A nanobody against olivetolic acid cyclase

The surface covered by this nanobody is a helical stretch of olivetolic acid cyclase f from Cannabis sativa, together with the loop that follows it. It offers exposed aliphatic side chains, bordered by charged residues and accessible backbone groups. All structures and outcomes described here come from computational prediction, and real binding may differ.

Target sequence: MAVKHLIILKFKDEITEAQKEEFFKTYVNLVNIIPAMKDVYWGKDVTQKNKEEGYTHIVEVTFESVETIQDYIIHPAHVGFGDVYRSFWEKLLIFDYTPRK

Starting nanobody: QVQLQESGGGLVQAGGSLRLSCAASGNGIILILMGWYRQAPGKERELVASILINGNTKYADSVKGRFTISRDNAKNTVYLQMNSLKPEDTAVYYCAALSYRLWLLPSLDLEENGYWGQGTQVTVSS

Predicted complex (target, then binder):
Amino acid sequence: MAVKHLIILKFKDEITEAQKEEFFKTYVNLVNIIPAMKDVYWGKDVTQKNKEEGYTHIVEVTFESVETIQDYIIHPAHVGFGDVYRSFWEKLLIFDYTPRK
Amino acid sequence: QVQLQESGGGLVQAGGSLRLSCAASGNGIILILMGWYRQAPGKERELVASILINGNTKYADSVKGRFTISRDNAKNTVYLQMNSLKPEDTAVYYCAALSYRLWLLPSLDLEENGYWGQGTQVTVSS
């Protein structure tokens, strides 16, 4: 049962475009380090229909199950990423779902 | 909810050693950050040491080289090995912890966002 792990975020105003590129490049590379992570994508909000909410970017990761998300959460590389980069975001929204048609 | 219980405090002579332990109870909660604060009479509470679940540590300058923080992730327990103790180390030592959910907030302020123990007295005689 695949699970989609969505991270919708707003960066702090002082974070530059170069820093955002570093952030996502480093995050995407976790797929090469953390076995639980499959298929990482990210992007900017292209329609801005919820501009007042302030979120600007999304990350999508595929996991094989809810259990493998916990393996990712506690993985040293993920914790290390958070330790370095959590100061970049102002807020996050996280949503995990199993796709249905 | 998470409850934190400290143990291992007591009276020790200067130059001696103590080992503090803090066990967290509360099933299903991942404690990303655990640590120790201390408060001496008439002083503000200060960070002594903290440790992330991946093993990364931070220490107050006043304790570097003398204190070692460690954790057992399976038991949700954090330890503080205190060597070469000085009378200035006399304080109530508090265990603190931050859950993964709260750690995602942009702040690492354990005082506003963390779980706290009741404290254990450490007294170092000269």
């Amino acid at each position: 049962m695949a699970v989609k792990h969505l991270i919708i975020l707003k960066f702090k105003d002082e974070i530059t475009e170069a820093q955002k590129e570093e952030f996502f490049k480093t995050y995407v590379n976790l797929v090469n380090i953390i076995p639980a992570m499959k298929d990482v994508y990210w992007g900017k909000d292209v329609t801005q229909k919820n501009k007042e909410e302030g979120y600007t970017h999304i990350v999508e990761v595929t996991f094989e199950s809810v259990e493998t998300i916990q393996d990712y959460i506690i993985h040293p590389a993920h914790v290390g990423f958070g330790d370095v980069y959590r100061s970049f975001w102002e807020k996050l929204l996280i949503f995990d779902y199993t796709p249905r048609k | 909810q998470v409850q934190l219980q400290e143990s291992g405090g007591g009276l020790v002579q200067a130059g001696g050693s103590l080992r503090l332990s803090c066990a967290a109870s509360g099933n299903g909660i991942i404690l990303i950050l655990m640590g120790w604060y201390r408060q001496a009479p008439g002083k503000e509470r200060e960070l002594v040491a903290s440790i992330l679940i991946n093993g990364n540590t931070k220490y107050a300058d006043s304790v570097k080289g003398r204190f070692t923080i460690s954790r057992d992730n399976a038991k949700n327990t954090v330890y503080l090995q205190m060597n070469s103790l000085k009378p200035e180390d006399t304080a109530v030592y508090y265990c603190a912890a931050l859950s993964y959910r709260l750690w995602l907030l942009p702040s690492l302020d354990l005082e506003e966002n963390g779980y706290w123990g009741q404290g254990t007295q450490v007294t170092v005689s000269s």

Residues are numbered sequentially along each chain, without an antibody numbering scheme. At the start, the binder's I30 in CDR1 rests on target Q70 and I74, while L52, I53 and N54 in CDR2 gather around target V79. From CDR3, Y100 and W103 lie against the helices, and the backbone of residues 103 to 105 hydrogen-bonds to target R86 and W89. This design is the first lead, and each step modifies the current lead.

1. The edit L52F enlarges a CDR2 leucine that touches target V79 and D83. The variant ranks lower and is set aside. It has no reliable placement on the target, so its contacts cannot be read, but a rigid aromatic ring may be too bulky for the space beside the helix.

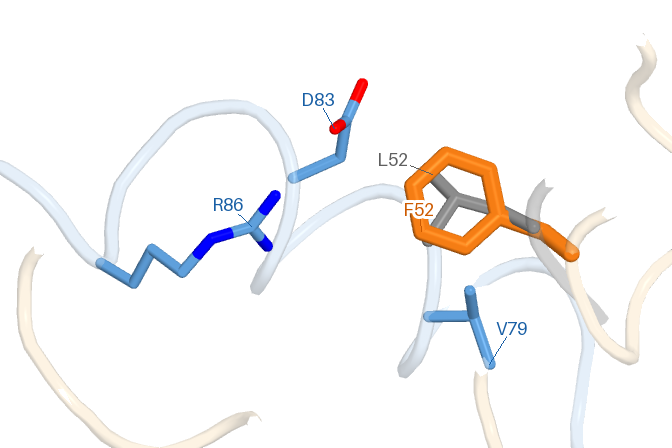
L52F beside target V79, D83 and R86, with the old side chain in gray, the new one in orange and target residues in blue. The close-ups each come from a single predicted structure, whose polar contacts are dashed; only those that persist from model to model count as bonds in the text.

2. Y100W and L104P are made together in CDR3, where the tyrosine lies against target I73 and H78 and the leucine's backbone bonds to target W89. The pair is predicted to be severely damaging, and the lead stands. No dependable binding mode emerges. Tryptophan needs more room, and proline removes a backbone NH and constrains the loop, so either could be responsible.

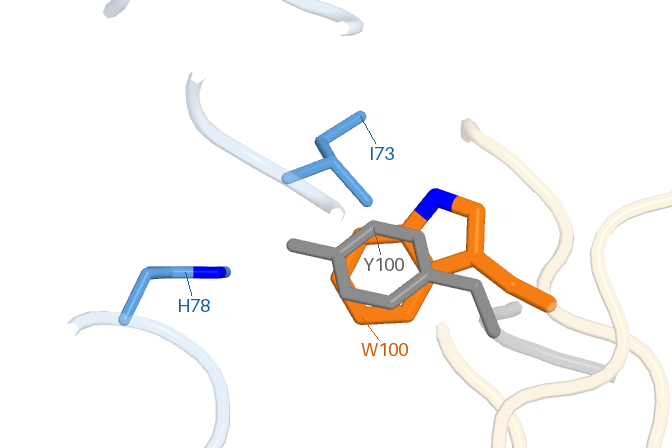
Y100W near target I73 and H78, with the variant superimposed on the lead's pose.

3. This step combines L52G, which removes the side chain touching target V79 and D83, with Y100W, which enlarges the ring against target I73 and H78. The modelled interface deteriorates sharply, leaving the binder's position uncertain, and neither edit is kept. Y100W is shared with the previous step, but glycine could do its own harm by giving up hydrophobic contact and loosening CDR2.

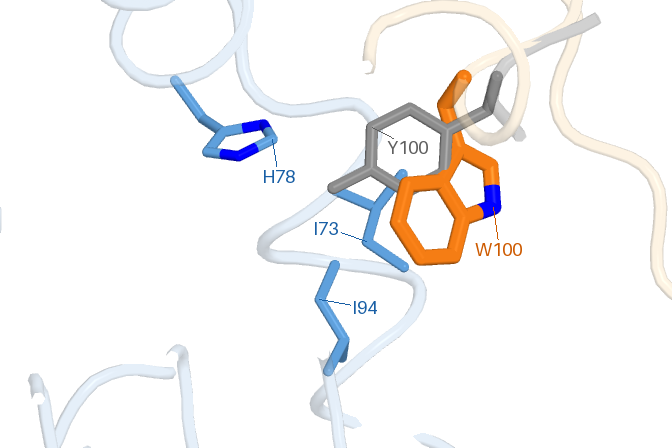
Y100W with target I73, H78 and I94.

4. L52G is now paired with N54S. The leucine contacts target V79 and D83; the asparagine touches target P76 and V79 and hydrogen-bonds to the P76 backbone. Together the edits are predicted to impair binding greatly, and they are discarded. The model finds no convincing pose. Shortening both side chains may leave V79 poorly covered, although their separate effects are unknown.

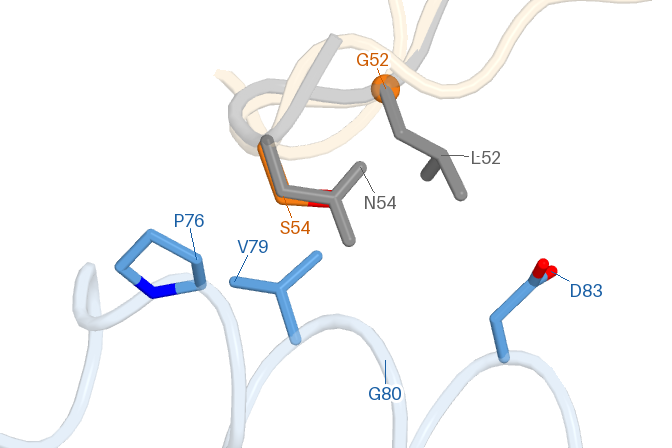
N54S and L52G near target P76, V79, G80 and D83, with the variant overlaid on the lead's pose.

5. L104T alone alters the CDR3 residue whose backbone bonds to target W89. The edit is predicted to be strongly deleterious, so leucine stays. Although threonine could in principle make the same backbone bond, the complex no longer settles into a trustworthy arrangement. The side chain therefore seems to matter: threonine is shorter, more polar and branched at the beta carbon, next to the main chain.

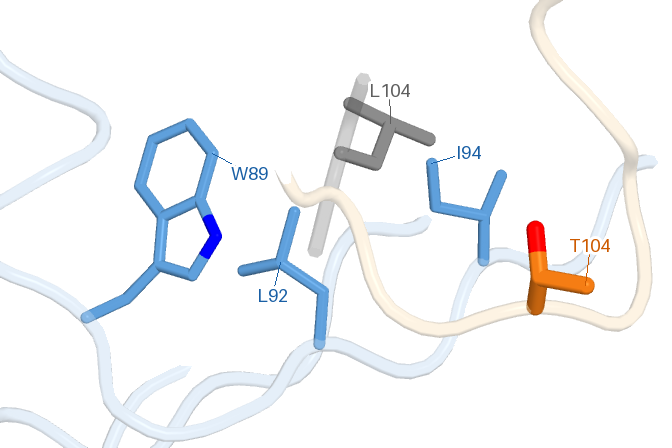
L104T near target W89, L92 and I94, with the variant placed in the lead's pose.

6. I30P replaces the CDR1 isoleucine on target Q70 and I74, while P106I replaces a CDR3 proline that only grazes target K12, R86, W89 and E90. The variant ranks far lower and is dropped, with no clear docking geometry. Adding a proline to one loop and removing one from another could reshape either, and the blame cannot be divided.

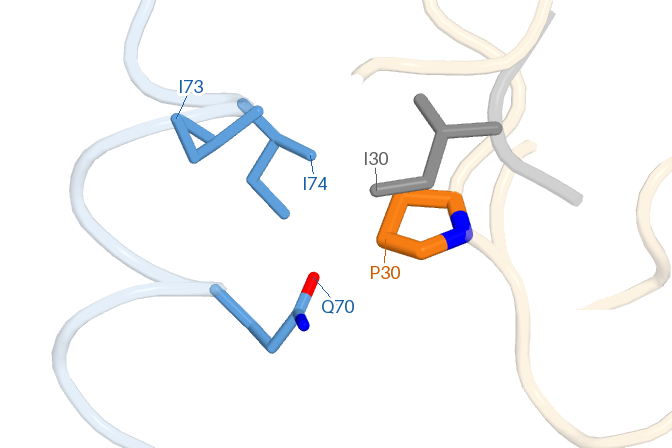
I30P with target Q70, I73 and I74.

7. N54S is combined with S107D. The asparagine touches target P76 and V79 and bonds to the P76 backbone, whereas the CDR3 serine has no consistent partner. The modelled interface improves greatly, and this variant becomes the current lead. S54 retains the packing without the hydrogen bond, and D107 forms a salt bridge with target K12. Pairing opposite charges at a previously unused position is a plausible source of the gain, though this step does not separate the edits.

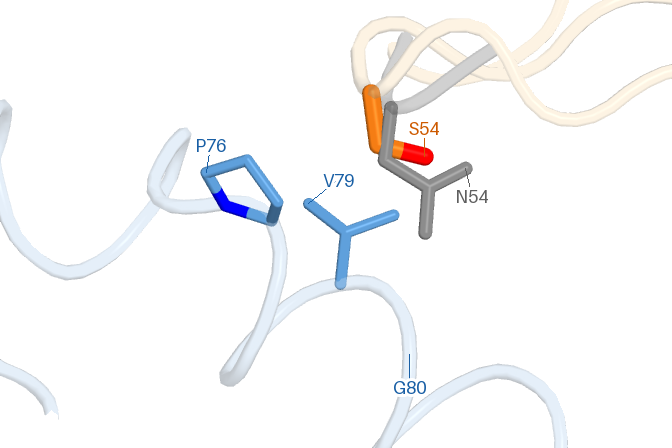
N54S beside target P76, V79 and G80.

8. S54N restores asparagine against target P76 and V79. It comes with L104I, at a leucine that in the current lead bonds to target W89 and also touches target L92. The combination is predicted to be highly damaging and is not retained. Its pose is unresolved. Isoleucine shares threonine's beta branching, which suggests that shape matters at position 104, but the accompanying edit prevents a firm assignment.

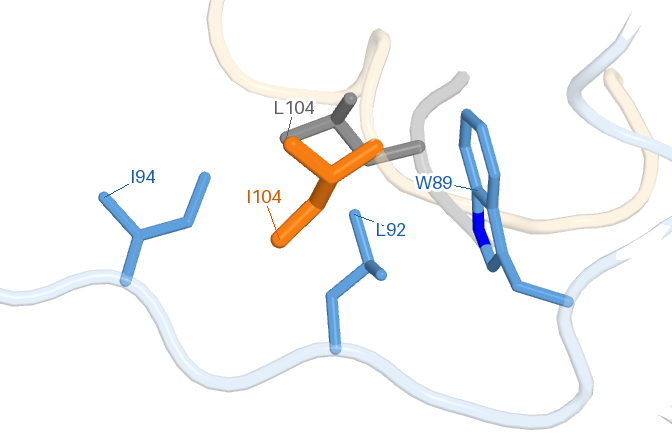
L104I with target W89, L92 and I94.

9. L108V shortens a CDR3 leucine that now only brushes target R86. The edit is predicted to be beneficial and enters the lead. V108 makes a backbone hydrogen bond to R86, while the binder's P106 loses its packing against target W89. Because the new bond uses the main chain, valine probably acts indirectly, letting the loop sit more favorably around the arginine.

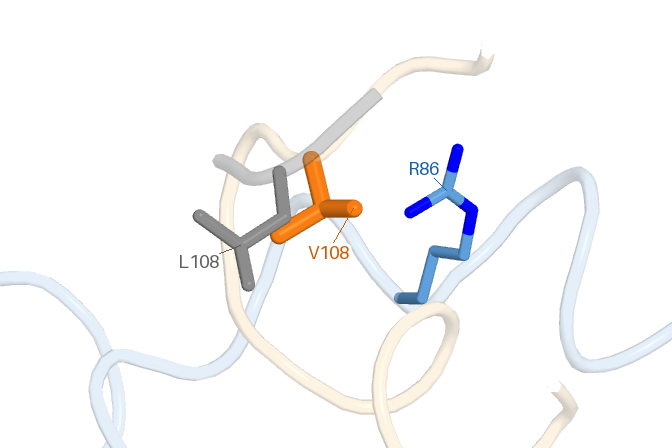
L108V beside target R86.

10. L52I exchanges the leucine on target V79 for its isomer. This variant ranks lower, and leucine remains. I52 still touches V79, so the contacts do not explain the difference. Taken with L52F, the result suggests that hydrophobicity alone is insufficient here and that leucine's particular shape fits best.

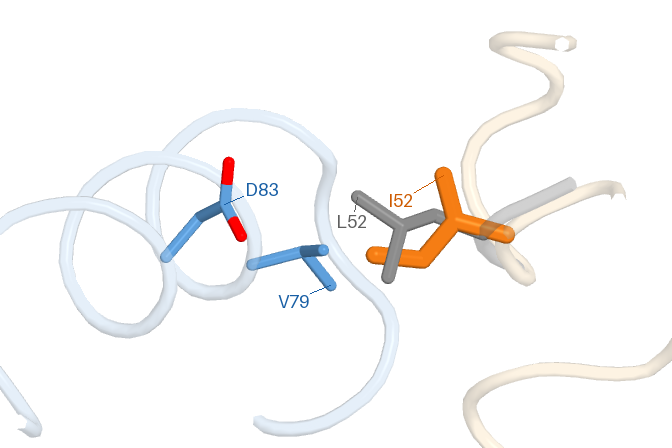
L52I with target V79 and D83.

11. W103Q replaces the tryptophan that spreads across target V79, G82, D83 and R86 and bonds to R86 through its backbone. The edit is predicted to impair binding severely and is rejected. No credible pose remains. Glycine leaves an open patch on a helix that a flat indole can cover, and a flexible, polar glutamine is probably a poor substitute.

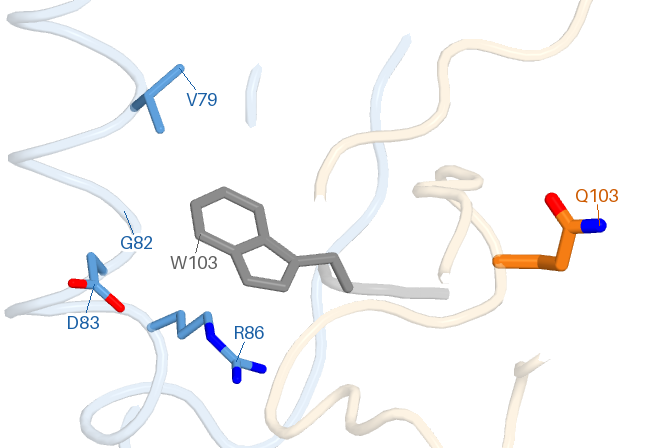
W103Q near target V79, G82, D83 and R86, with the variant superimposed on the lead's pose.

12. S54N is made on its own, at the serine touching target P76 and V79. It is predicted to be essentially neutral, and the lead keeps serine. N54 packs against the same residues, while the binder's W103 loses contact with V79. This tolerance points toward S107D as the main benefit in step 7 and L104I as the main harm in step 8, although the background has since changed.

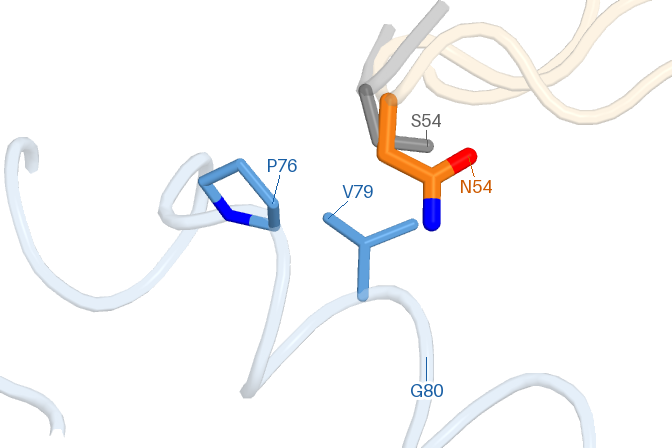
S54N beside target P76, V79 and G80.

13. N113G removes the side chain of a CDR3 residue with no persistent target contact. The modelled interface improves, and the edit is carried forward. G113 makes no steady contact either, but the binder's P106 regains its packing on target W89. Glycine can adopt backbone angles that strain other residues, so it may help the loop settle; the contacts give no direct explanation.

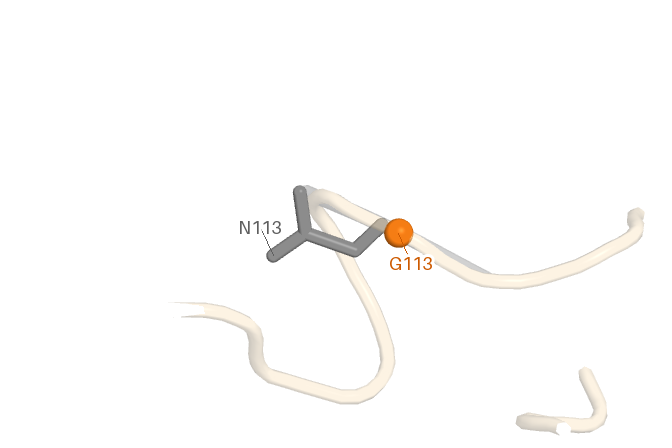
N113G, with no target residue near enough to be drawn.

14. L52E puts an acid in place of the leucine touching target V79 and D83, and L105F enlarges a CDR3 residue whose backbone bonds to target R86. The pair is predicted to be deleterious, leaving the lead unchanged. E52 still reaches V79 but brings its negative charge close to D83, and F105 has no stable contact. The binder also loses the packing of W103 on target D83 and of P106 on target E90, along with the D107 salt bridge to target K12. Charge repulsion and a displaced CDR3 may both contribute.

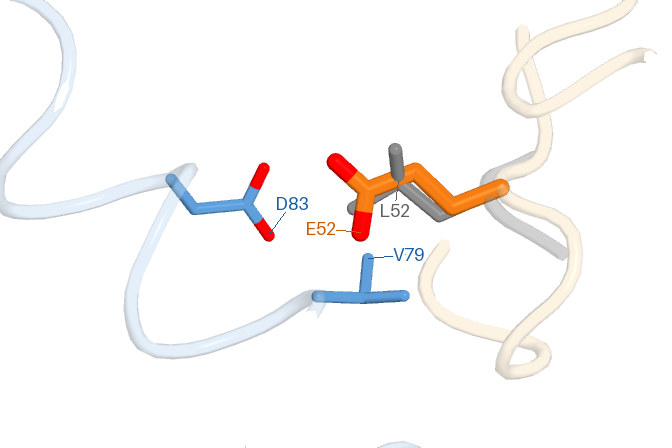
L52E with target V79 and D83.

15. I30F enlarges the isoleucine on target Q70, I73 and I74, while Y100S removes the ring against target I73 and H78. The design ranks much lower and is not adopted. The nanobody takes a different pose, in which its F30 lies among target T26, L30, A77, G80, F81 and V84, and its S100 only skims target V84. Both old residues gripped I73, so changing them together may release that end of the interface.

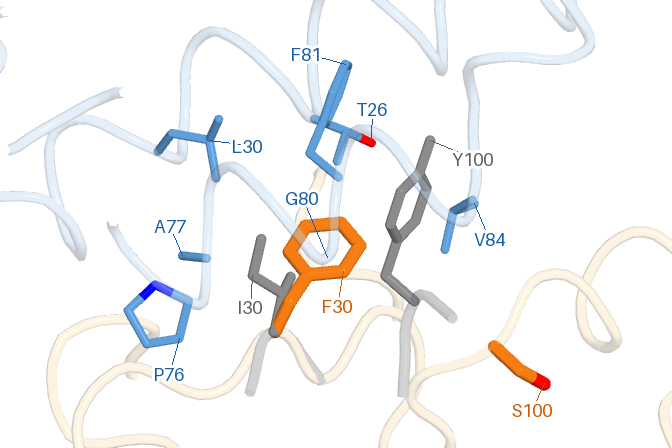
I30F and Y100S with target T26, L30, P76, A77, G80, F81 and V84, the old binder being overlaid on the new pose.

16. I30L alters the branching of the residue on target Q70, I73 and I74, and W103P replaces the tryptophan that covers target V79, G82, D83 and R86. The modelled interface deteriorates drastically, and both edits are left out. The binder cannot be placed with confidence. Losing the indole is a likely cause, given step 11, so little can be concluded about I30L.

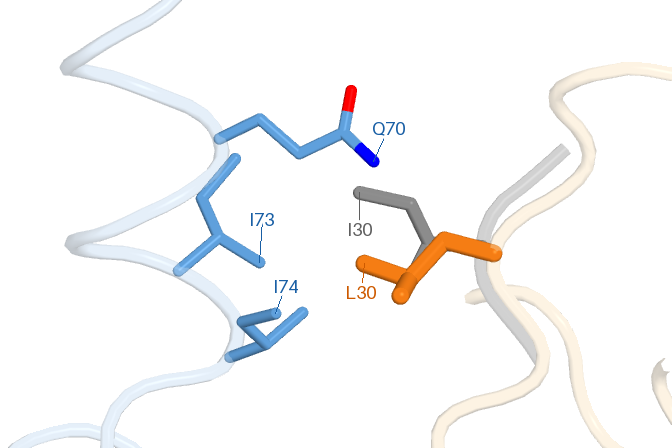
I30L near target Q70, I73 and I74, with the variant placed in the lead's pose.

The best design is the lead from step 13, carrying N54S, S107D, L108V and N113G. It ranks far higher than the starting nanobody, and its interface is predicted with confidence.

Final nanobody: QVQLQESGGGLVQAGGSLRLSCAASGNGIILILMGWYRQAPGKERELVASILISGNTKYADSVKGRFTISRDNAKNTVYLQMNSLKPEDTAVYYCAALSYRLWLLPDVDLEEGGYWGQGTQVTVSS

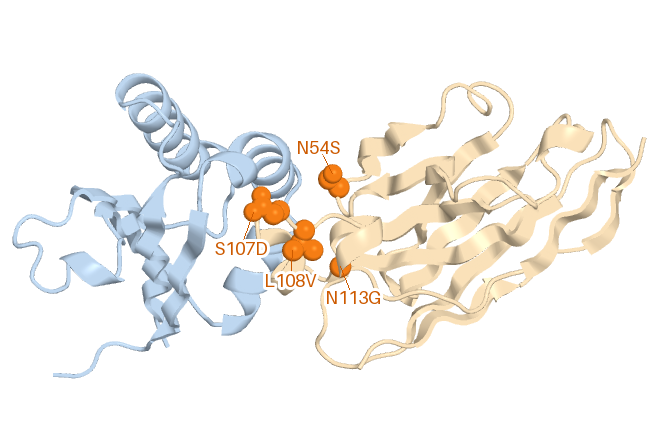
The whole final complex, with the target in pale blue, the binder in pale orange and the side chains that differ from the start as orange spheres.

The predictions favor a binder that covers the target's helices with closely fitted hydrophobic side chains. The clearest preferences are tryptophan at 103, over target G82 and its neighbors, and leucine at 52, against target V79 and D83. The binder's I30, I53 and Y100 cover target Q70, I73, I74 and H78, though none was tested alone. Position 54 accepts serine or asparagine.

Beside the helices, the predictions favor a CDR3 that offers backbone hydrogen bonds to target R86 and W89, with leucine at 104 against target L92, proline retained at 106 and aspartate at 107 facing target K12. Valine at 108 and glycine at 113 appear to support this arrangement. They disfavor an aromatic or isoleucine at 52, loss of the indole at 103 and threonine at 104. On the weaker evidence of paired edits, it is also prudent to avoid isoleucine at 104, an acid next to target D83, and new prolines in the contacting loops.